# Editing an antibody Fv against a DUF7793 protein

The target was the DUF7793 domain-containing protein of Sorangium cellulosum.

Target sequence, possibly a single domain (residues unprefixed below): MENSTAVTFSSGRVWLDDANGIVRVEFAPGTHQTLDVAREVIAGINSVIGGLRRPVLVDLTHVKVIERDARSFYGSPEATASWPAVAMLADSPLSTTIANIWLAVFSAIHGKRAKPYKIFSDEAAAVEWLKGFRS

Starting Fv (heavy chain H:, light chain L:, each numbered sequentially): VH: EVQLLESGGGLVQPGGSLRLSCAASGLTIDSFAMTWVRQAPGKGLEWVSGIILEEDITYYADSVKGRFTISRDNSKNTLYLQMNSLRAEDTAVYYCAKNEKDSLYLKYWGQGTLVTVSS VL: DIQMTQSPSSLSASVGDRVTITCRSSQGINKYLAWYQQKPEKAPQSLIYAASNLQSGVPSRFSGSGSGTDFTLTISNLQPEDFATYYCQQYFQLPITFGGGTKVEIK

Predicted structure:
């Protein structure tokens, strides 16, 4: 899918995938997720959604490390208020463990039924699942 | 050699409380995850609770949420499960288990401690 | 939560037989499936991780296969010490979940 608008930050980018009606987030290979990076990701999502709630696909396959304060920030009400669902792509033991840590954080904070979060190793399956949450 | 040893089980009346301990040796409980799994008599394995050790993030099965609290004491290398408002259906052997780094399968298991909830 | 359906729930076999136990997940879990062996009155022990990798010390007559949603545990040349209950467990997405177990009885 071609994207026409993207917000680029130091460690990756965020864009609206118009064809699928979802927001996509990706990171540069070997990215260390700091609190500053996490804030840039959330600001990027808010920038591209234009006030609409849209499902988000986060590609974790290139992330190497997530710092503790970044993990806490992603689970905060401020960080998660805008999105109806999140799919996380993970394809290795490391990225799968990272995704499950985020899932545990979200479940502890939000009472998990309020916002669907799910882990996928297959991008096409993730996109199809997210289509069910488009506004 | 890695060993996990549960203790604190026993007989308790409905509505009562118990605290289970899981003492670890041969490894430190300072990273990744630890888990409590239970097995009712004659039944299969049921996940109960887990903790992400570095972040102190806890999570629970719906059947125990609000009644059980998982915690740890790194200075004693020990995991705990505080069980309150116990019910007959909580009767089980309780195992603690630990994953290997970078994986969530349960490589190390304790031998279990029996909790019986009965009038 | 990811549901794990294990079959059969029990089986009887003779020493020397080849037995196969299956495990199906309610959604794709890649290779993130473990098998455990539990003997009567004992704690479970890790047998296989990542669908097919034997734990250290596990006899080569045990093997695992599968990916996605369908997995098998095979015991070739069944021995008296293999009388046990076997559980599969997914560890792709929290919470971890177990199959219902398969009790293997020696005829």
């Amino acid at each position: 899918m071609e994207n026409s608008t993207a917000v680029t930050f130091s460690s990756g980018r965020v864009w609206l995938d118009d064809a699928n009606g979802i927001v996509r987030v990706e990171f540069a290979p070997g990215t260390h997720q700091t609190l500053d990076v996490a804030r840039e990701v959330i600001a990027g999502i808010n920038s591209v959604i234009g006030g609409l709630r849209r499902p988000v696909l986060v590609d974790l396959t290139h992330v190497k490390v997530i710092e503790r304060d970044a993990r806490s920030f992603y689970g905060s009400p401020e960080a998660t208020a805008s999105w109806p669902a999140v799919a996380m792509l993970a394809d290795s033991p490391l990225s799968t463990t990272i995704a499950n840590i985020w899932l545990a954080v979200f479940s502890a904070i939000h009472g998990k039924r309020a916002k669907p979060y799910k882990i996928f190793s297959d991008e096409a399956a993730a996109v199809e699942w997210l289509k069910g949450f488009r506004s | 050699e890695v060993q996990l040893l549960e203790s604190g089980g026993g007989l308790v009346q409905p509505g009562g409380s118990l605290r289970l301990s899981c003492a670890a040796s041969g490894l430190t409980i300072d990273s990744f995850a630890m888990t409590w799994v239970r097995q009712a008599p004659g039944k299969g394995l049921e996940w109960v609770s887990g903790i992400i050790l570095e972040e102190d993030i806890t999570y629970y099965a719906d059947s125990v949420k609000g009644r059980f609290t998982i915690s740890r004491d790194n200075s004693k290398n020990t995991l705990y499960l505080q069980m309150n408002s116990l019910r007959a259906e909580d009767t089980a052997v309780y195992y603690c288990a630990k994953n290997e780094k970078d994986s969530l399968y349960l490589k190390y298991w304790g031998q279990g401690t029996l909790v019986t909830v009965s009038s | 939560d990811i549901q794990m359906t294990q079959s059969p729930s029990s089986l009887s076999a003779s020493v020397g037989d080849r037995v196969t136990i299956t495990c199906r997940s309610s959604q794709g879990i890649n290779k993130y499936l473990a098998w455990y062996q539990q003997k009567p009155e004992k704690a479970p022990q890790s047998l296989i991780y990542a669908a097919s990798n034997l734990q250290s010390g596990v006899p080569s007559r045990f093997s695992g296969s599968g990916s996605g949603t369908d997995f098998t545990l095979t015991i070739s040349n069944l021995q008296p010490e293999d009388f046990a209950t076997y559980y599969c467990q997914q560890y792709f997405q929290l919470p971890i979940t177990f199959g219902g177990g398969t009790k293997v009885e020696i005829k």

All structures and outcomes here were computed, so gains and losses describe predicted interface quality that no experiment has checked.

## CDR-H2 and the target's helices

The first variant combined H:p.Ile57Leu in CDR-H2 with L:p.Leu94Gln in CDR-L3. H:Ile57 had rested on the helical residues Ala104 and Val105, while L:Leu94 lay against Asn100 and hydrogen-bonded to it through its backbone. The result was a predicted loss against the starting design, which remained the reference, meaning the best design so far. No reliable pose emerged, and either the altered branching or the added polarity could have been responsible.

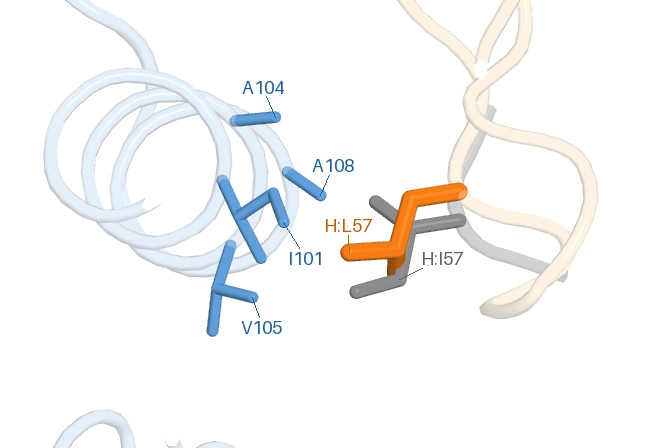
H:p.Ile57Leu near Ile101, Ala104, Val105 and Ala108, with the old side chain gray, the new one orange and target residues blue. Each close-up shows one of several predicted models, with close polar atoms joined by dashes; a bond that most other predictions lack is treated as absent in the text.

H:p.Leu53Asn and H:p.Glu55Asp came next. H:Leu53 had no consistent target contact, and H:Glu55 formed a salt bridge with Arg71. A predicted gain made this variant the reference. H:Asp55 bridged both Arg68 and Arg71, while H:Asn53 grazed Arg71 and Ile101. H:Tyr59 also met Ser107, and the H:Asp102 backbone bonded to Thr97. The shorter acid may have fitted the arginine pair better, although neither edit was tested alone.

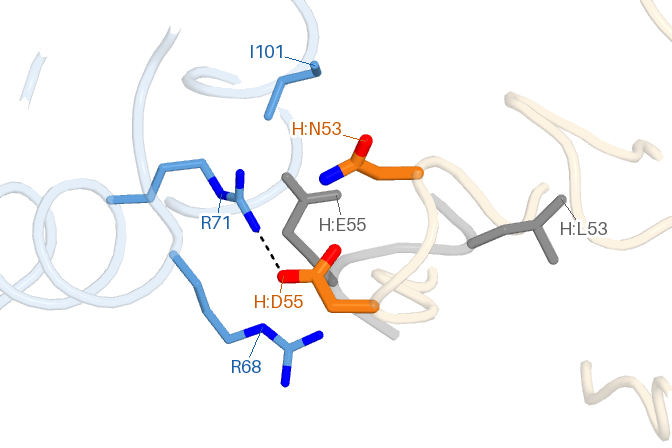
H:p.Glu55Asp and H:p.Leu53Asn beside Arg68, Arg71 and Ile101.

H:p.Asp55Ala replaced the acid facing those arginines, and H:p.Tyr59Lys replaced the ring against Ser107. Together they brought a large predicted loss, with no dependable pose. Removing a negative charge and adding a positive one plausibly suited this basic region poorly.

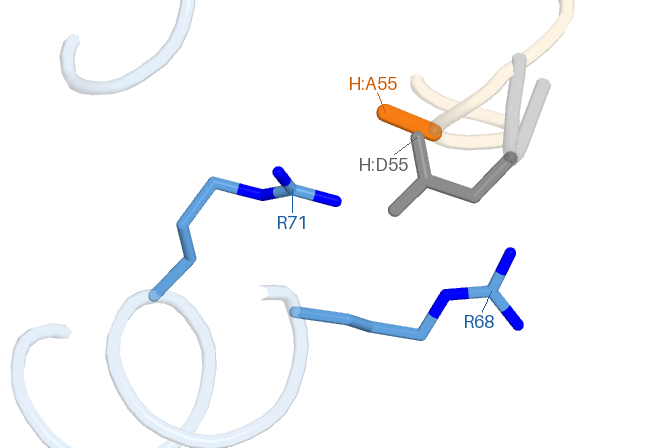
H:p.Asp55Ala with Arg68 and Arg71, the variant overlaid on the earlier design's pose.

H:p.Tyr59Asp changed only the tyrosine that lay on Ser107. The predicted loss was large, and the Fv could not be placed with confidence. Since both a base and an acid had now fared badly here, the ring's bulk probably mattered more than the sign of the charge.

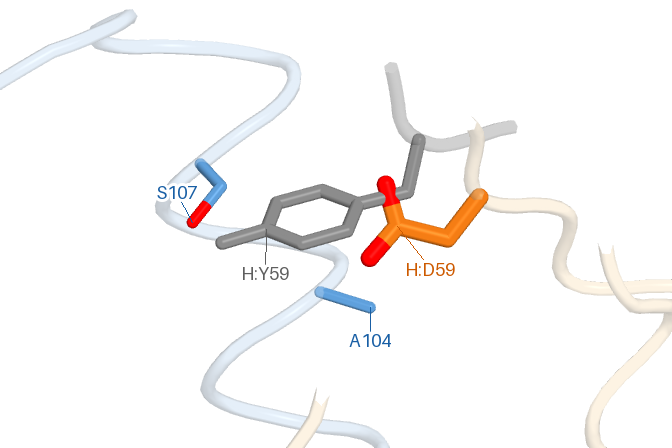
H:p.Tyr59Asp near Ala104 and Ser107.

Another single edit, H:p.Asp55Gln, put a neutral amide where the acid had paired with Arg68 and Arg71. It too gave a large predicted loss and left the pose uncertain. Glutamine resembles the original glutamate in shape but cannot form a salt bridge, which pointed to charge as the requirement.

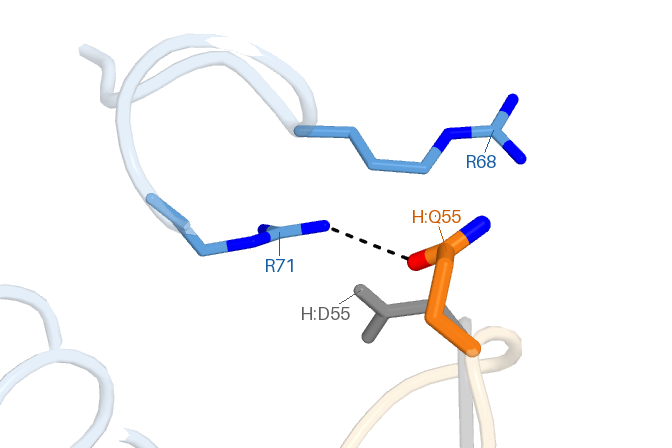
H:p.Asp55Gln facing Arg68 and Arg71.

H:p.Asp55Ser was paired with L:p.Phe92His in CDR-L3. The aspartate had engaged the arginines, while L:Phe92 covered Thr96, Ile119, Phe120 and Ser121 and made a backbone hydrogen bond to Asn100. A large predicted loss followed, without a trustworthy pose. The missing charge might have been enough to explain it, leaving the effect of the more polar ring unknown.

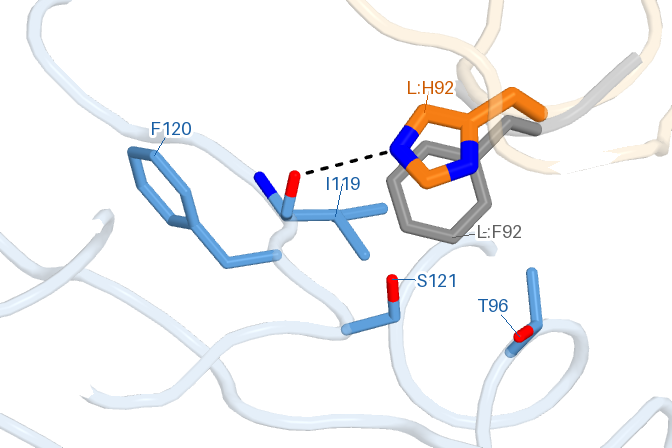
L:p.Phe92His among Thr96, Ile119, Phe120 and Ser121.

## The light chain around Pro93 and Asn100

L:p.Tyr32Phe removed the hydroxyl from a CDR-L1 ring that had touched Pro93. This produced a predicted gain, and the variant became the reference. L:Phe32 spread across Asp91, Ser92, Pro93 and Thr96, where a target loop entered a helix. Without a hydroxyl to accommodate, the ring could probably settle closer to that surface.

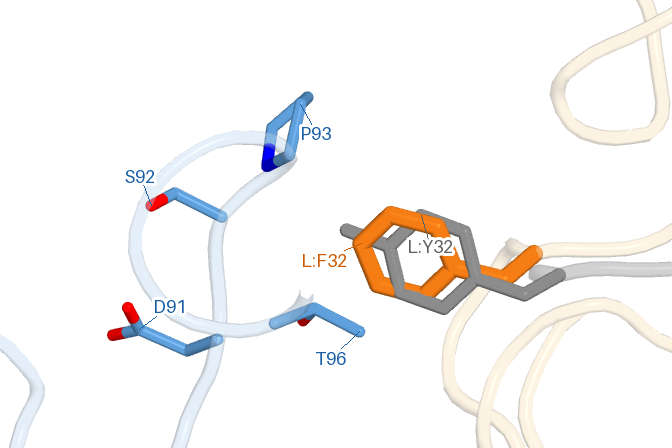
L:p.Tyr32Phe against Asp91, Ser92, Pro93 and Thr96.

L:p.Phe32Tyr restored the hydroxyl at that patch, while L:p.Phe92Val shrank the side chain lying on Thr96 and the Ile119 to Ser121 stretch. The variant suffered a large predicted loss and had no convincing pose. Earlier designs had docked with L:Tyr32, so suspicion fell on the small valine, though its effect was not isolated.

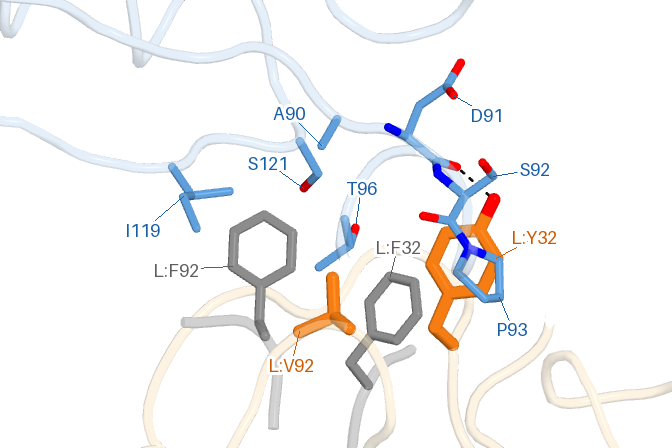
L:p.Phe92Val and L:p.Phe32Tyr with Ala90, Asp91, Ser92, Pro93, Thr96, Ile119 and Ser121.

H:p.Asp102Ser in CDR-H3 and L:p.Leu94Val altered residues whose backbones bonded to Thr97 and Asn100, respectively; the leucine also leaned on Asn100. The outcome was a large predicted loss. Yet both bonds survived, and L:Val94 additionally reached Leu103. H:Tyr59 left Ser107, but H:Asp55 and H:Ile57 gained packing on Arg71, and L:Gln27 bonded to the Ile119 backbone. These contacts did not explain the decline.

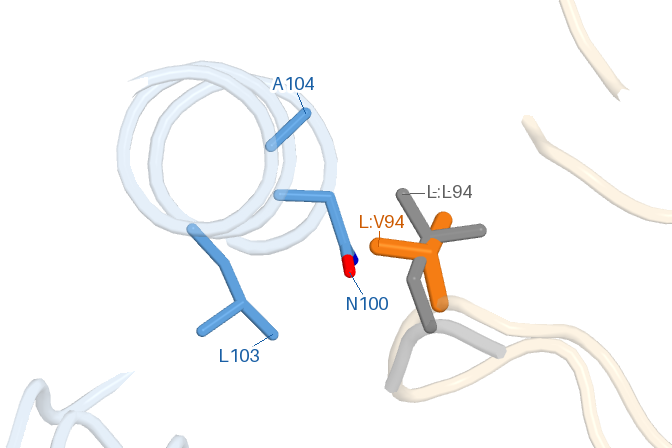
L:p.Leu94Val near Asn100, Leu103 and Ala104.

## CDR-H1 and the target strand at Lys118 and Ile119

H:p.Phe32Ala and L:p.Asn30Ser trimmed a CDR-H1 ring lying on Thr97 and Ile101 and a CDR-L1 amide lying on Ser121. With a predicted gain, this variant took over as the reference. H:Ala32 made no lasting contact and L:Ser30 only brushed Ser121, while L:Gln27 gained a hydrogen bond to the Ile119 backbone. Smaller side chains may have let the Fv seat differently, but the gain could not be assigned to either edit.

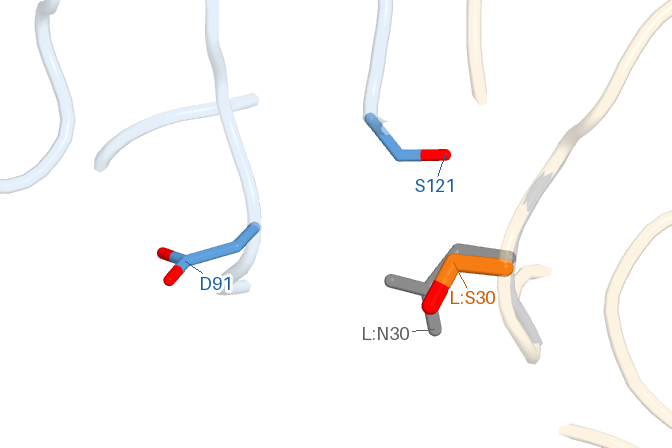
L:p.Asn30Ser beside Asp91 and Ser121.

H:p.Thr28Ser removed a methyl group from a CDR-H1 residue that had no regular contact with the target. The prediction was essentially unchanged, and the reference was kept. Serine also stayed clear of the target, so the interface presumably had little use for either side chain.

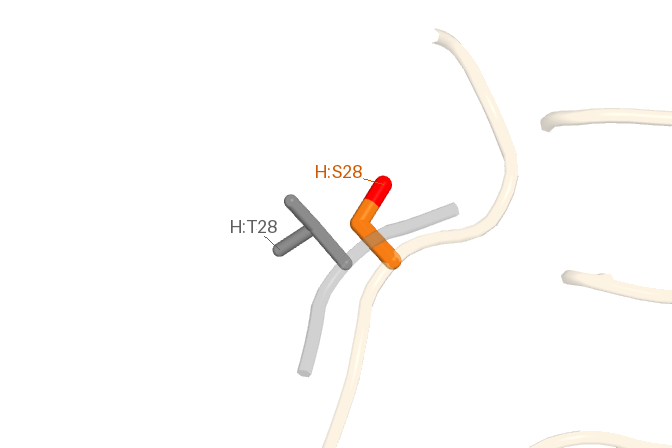
H:p.Thr28Ser, with no target residue near enough to be drawn.

L:p.Gln93Ile changed a CDR-L3 residue that had nestled against Ile119 and hydrogen-bonded to its backbone. This alone caused a large predicted loss, with no secure pose. Isoleucine might seem suited to a hydrophobic neighbor, but its side chain cannot form hydrogen bonds, and the strand's backbone likely needed that polar partner.

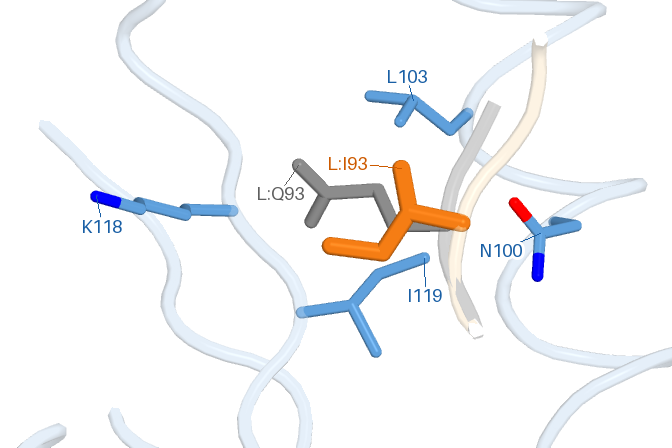
L:p.Gln93Ile near Asn100, Leu103, Lys118 and Ile119.

H:p.Ser103Glu and L:p.Gln27Glu each introduced an acid. H:Ser103 in CDR-H3 had skimmed Thr97, and L:Gln27 in CDR-L1 had hydrogen-bonded to Lys118 and the Ile119 backbone. The pair delivered a predicted gain and was carried into the new reference. L:Glu27 formed a salt bridge with Lys118, whereas H:Glu103 only grazed Pro93 and Thr97. The L:Gln27 bond to Ile119, the H:Asp102 bond to Thr97 and the L:Phe92 contact with Thr96 all lapsed. The new charge pair was the likelier source of the gain, though that remained an inference.

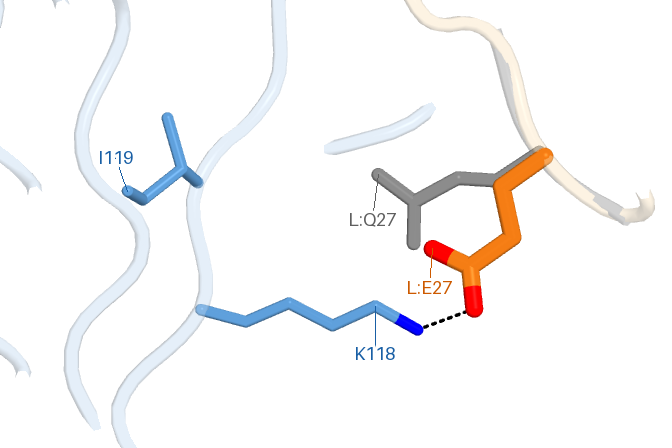
L:p.Gln27Glu facing Lys118 and Ile119.

## CDR-H2 together with the light-chain loops

H:p.Asp55Asn neutralized the partner of Arg68 and Arg71, and L:p.Gln93Leu replaced the amide that lay on Leu103 and Ile119 and bonded to the latter's backbone. A large predicted loss resulted, and the pose was unresolved. Each edit removed a polar interaction whose removal had already proved costly in a single-edit variant, so both may have contributed.

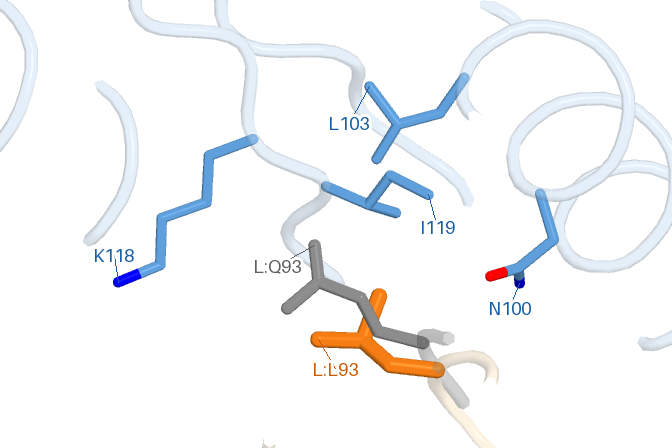
L:p.Gln93Leu near Asn100, Leu103, Lys118 and Ile119.

H:p.Ile57Asp was combined with L:p.Gly28Asn in CDR-L1. In the reference, H:Ile57 sat against Arg71 and Val105, and L:Gly28 lightly touched Ser121. The variant showed a large predicted loss. Even so, H:Asp57 formed a salt bridge with Arg71, L:Asn28 brushed Ser121 and Asp122, H:Ile52 met Ala104, and the H:Asp102 bond to Thr97 and L:Phe92 contact with Thr96 returned. Giving up hydrophobic cover on Val105, or the flexibility of glycine, may have outweighed these additions.

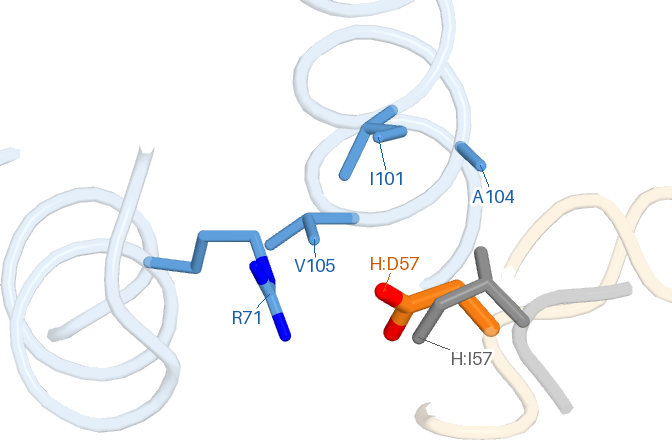
H:p.Ile57Asp among Arg71, Ile101, Ala104 and Val105.

H:p.Asp55Met and L:p.Leu94Ser replaced the acid bridging the arginines and the leucine resting on Asn100. The predicted loss was again large. H:Met55 merely grazed Arg71, and H:Asn53 lost its contact with Ile101, although H:Ile57 reached Ala104. L:Ser94 kept the backbone bond to Asn100 and traded packing for another hydrogen bond, which apparently could not offset the missing salt bridges.

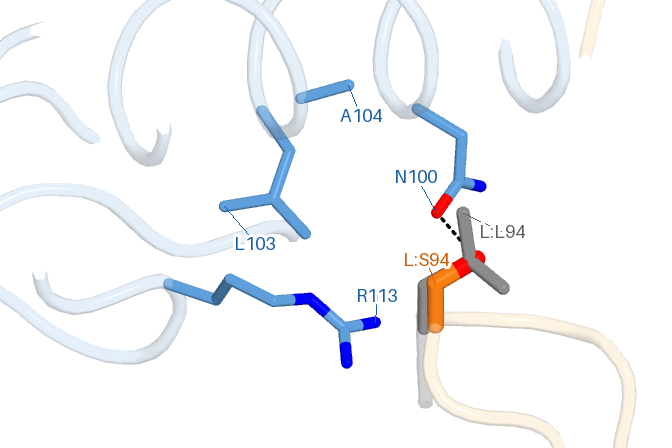
L:p.Leu94Ser near Asn100, Leu103, Ala104 and Arg113.

H:p.Ile57Val shortened the side chain on Arg71 and Val105, and L:p.Phe32Tyr returned a hydroxyl to the ring on Asp91, Ser92, Pro93 and Thr96. This gave a predicted loss, leaving the reference in place. H:Val57 only skimmed Arg71, Ile101, Ala104 and Val105. L:Tyr32 bonded to the Ser92 backbone and stayed on Ser92 and Pro93, but left Asp91 and Thr96. Looser packing at both sites probably counted for more than that bond or the added contacts of H:Tyr59 with Leu103 and L:Phe92 with Thr96.

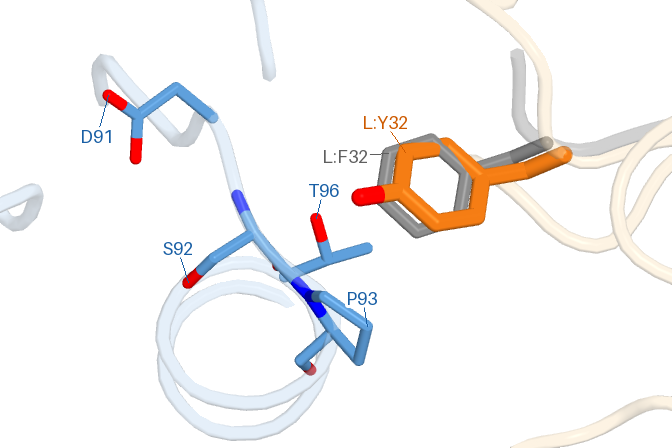
L:p.Phe32Tyr against Asp91, Ser92, Pro93 and Thr96.

## The whole interface

The best design carried H:p.Phe32Ala, H:p.Leu53Asn, H:p.Glu55Asp, H:p.Ser103Glu, L:p.Gln27Glu, L:p.Asn30Ser and L:p.Tyr32Phe. It showed a large predicted gain over the start, with a confidently modelled interface.

Final sequence: VH: EVQLLESGGGLVQPGGSLRLSCAASGLTIDSAAMTWVRQAPGKGLEWVSGIINEDDITYYADSVKGRFTISRDNSKNTLYLQMNSLRAEDTAVYYCAKNEKDELYLKYWGQGTLVTVSS VL: DIQMTQSPSSLSASVGDRVTITCRSSEGISKFLAWYQQKPEKAPQSLIYAASNLQSGVPSRFSGSGSGTDFTLTISNLQPEDFATYYCQQYFQLPITFGGGTKVEIK

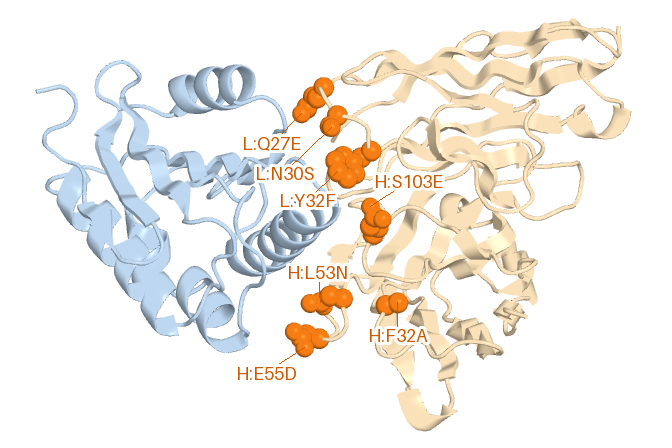
The whole final complex, with the target pale blue, the binder pale orange and side chains that differ from the start as orange spheres.

The predictions favored acids opposite the target's basic residues. The clearest case was H:Asp55 facing Arg68 and Arg71, since every variant with a neutral residue there fared badly. L:Glu27 paired with Lys118, and the unedited framework residues H:Asp62 and L:Asp1 paired with Lys112.

They also favored sizeable nonpolar or aromatic side chains on the helical surface and adjoining strand: H:Ile57 on Arg71 and Val105, H:Tyr59 on Ala104, L:Phe32 around Pro93, and L:Phe92 on Ile119, Phe120 and Ser121. H:Ile52 and H:Asn53 covered Ile101, while H:Leu104 and L:Leu94 flanked Asn100. Polar anchoring came from L:Gln93 bonding to the Ile119 backbone and from the L:Phe92 and L:Leu94 backbones bonding to Asn100.

Single-edit variants argued against glutamine at H:55, aspartate at H:59, isoleucine at L:93 and tyrosine at L:32. Replacing H:Ile57, L:Phe92 or L:Leu94 also looked unfavorable, though only in paired edits. A new salt bridge or hydrogen bond did not ensure a predicted gain, particularly where it displaced close packing.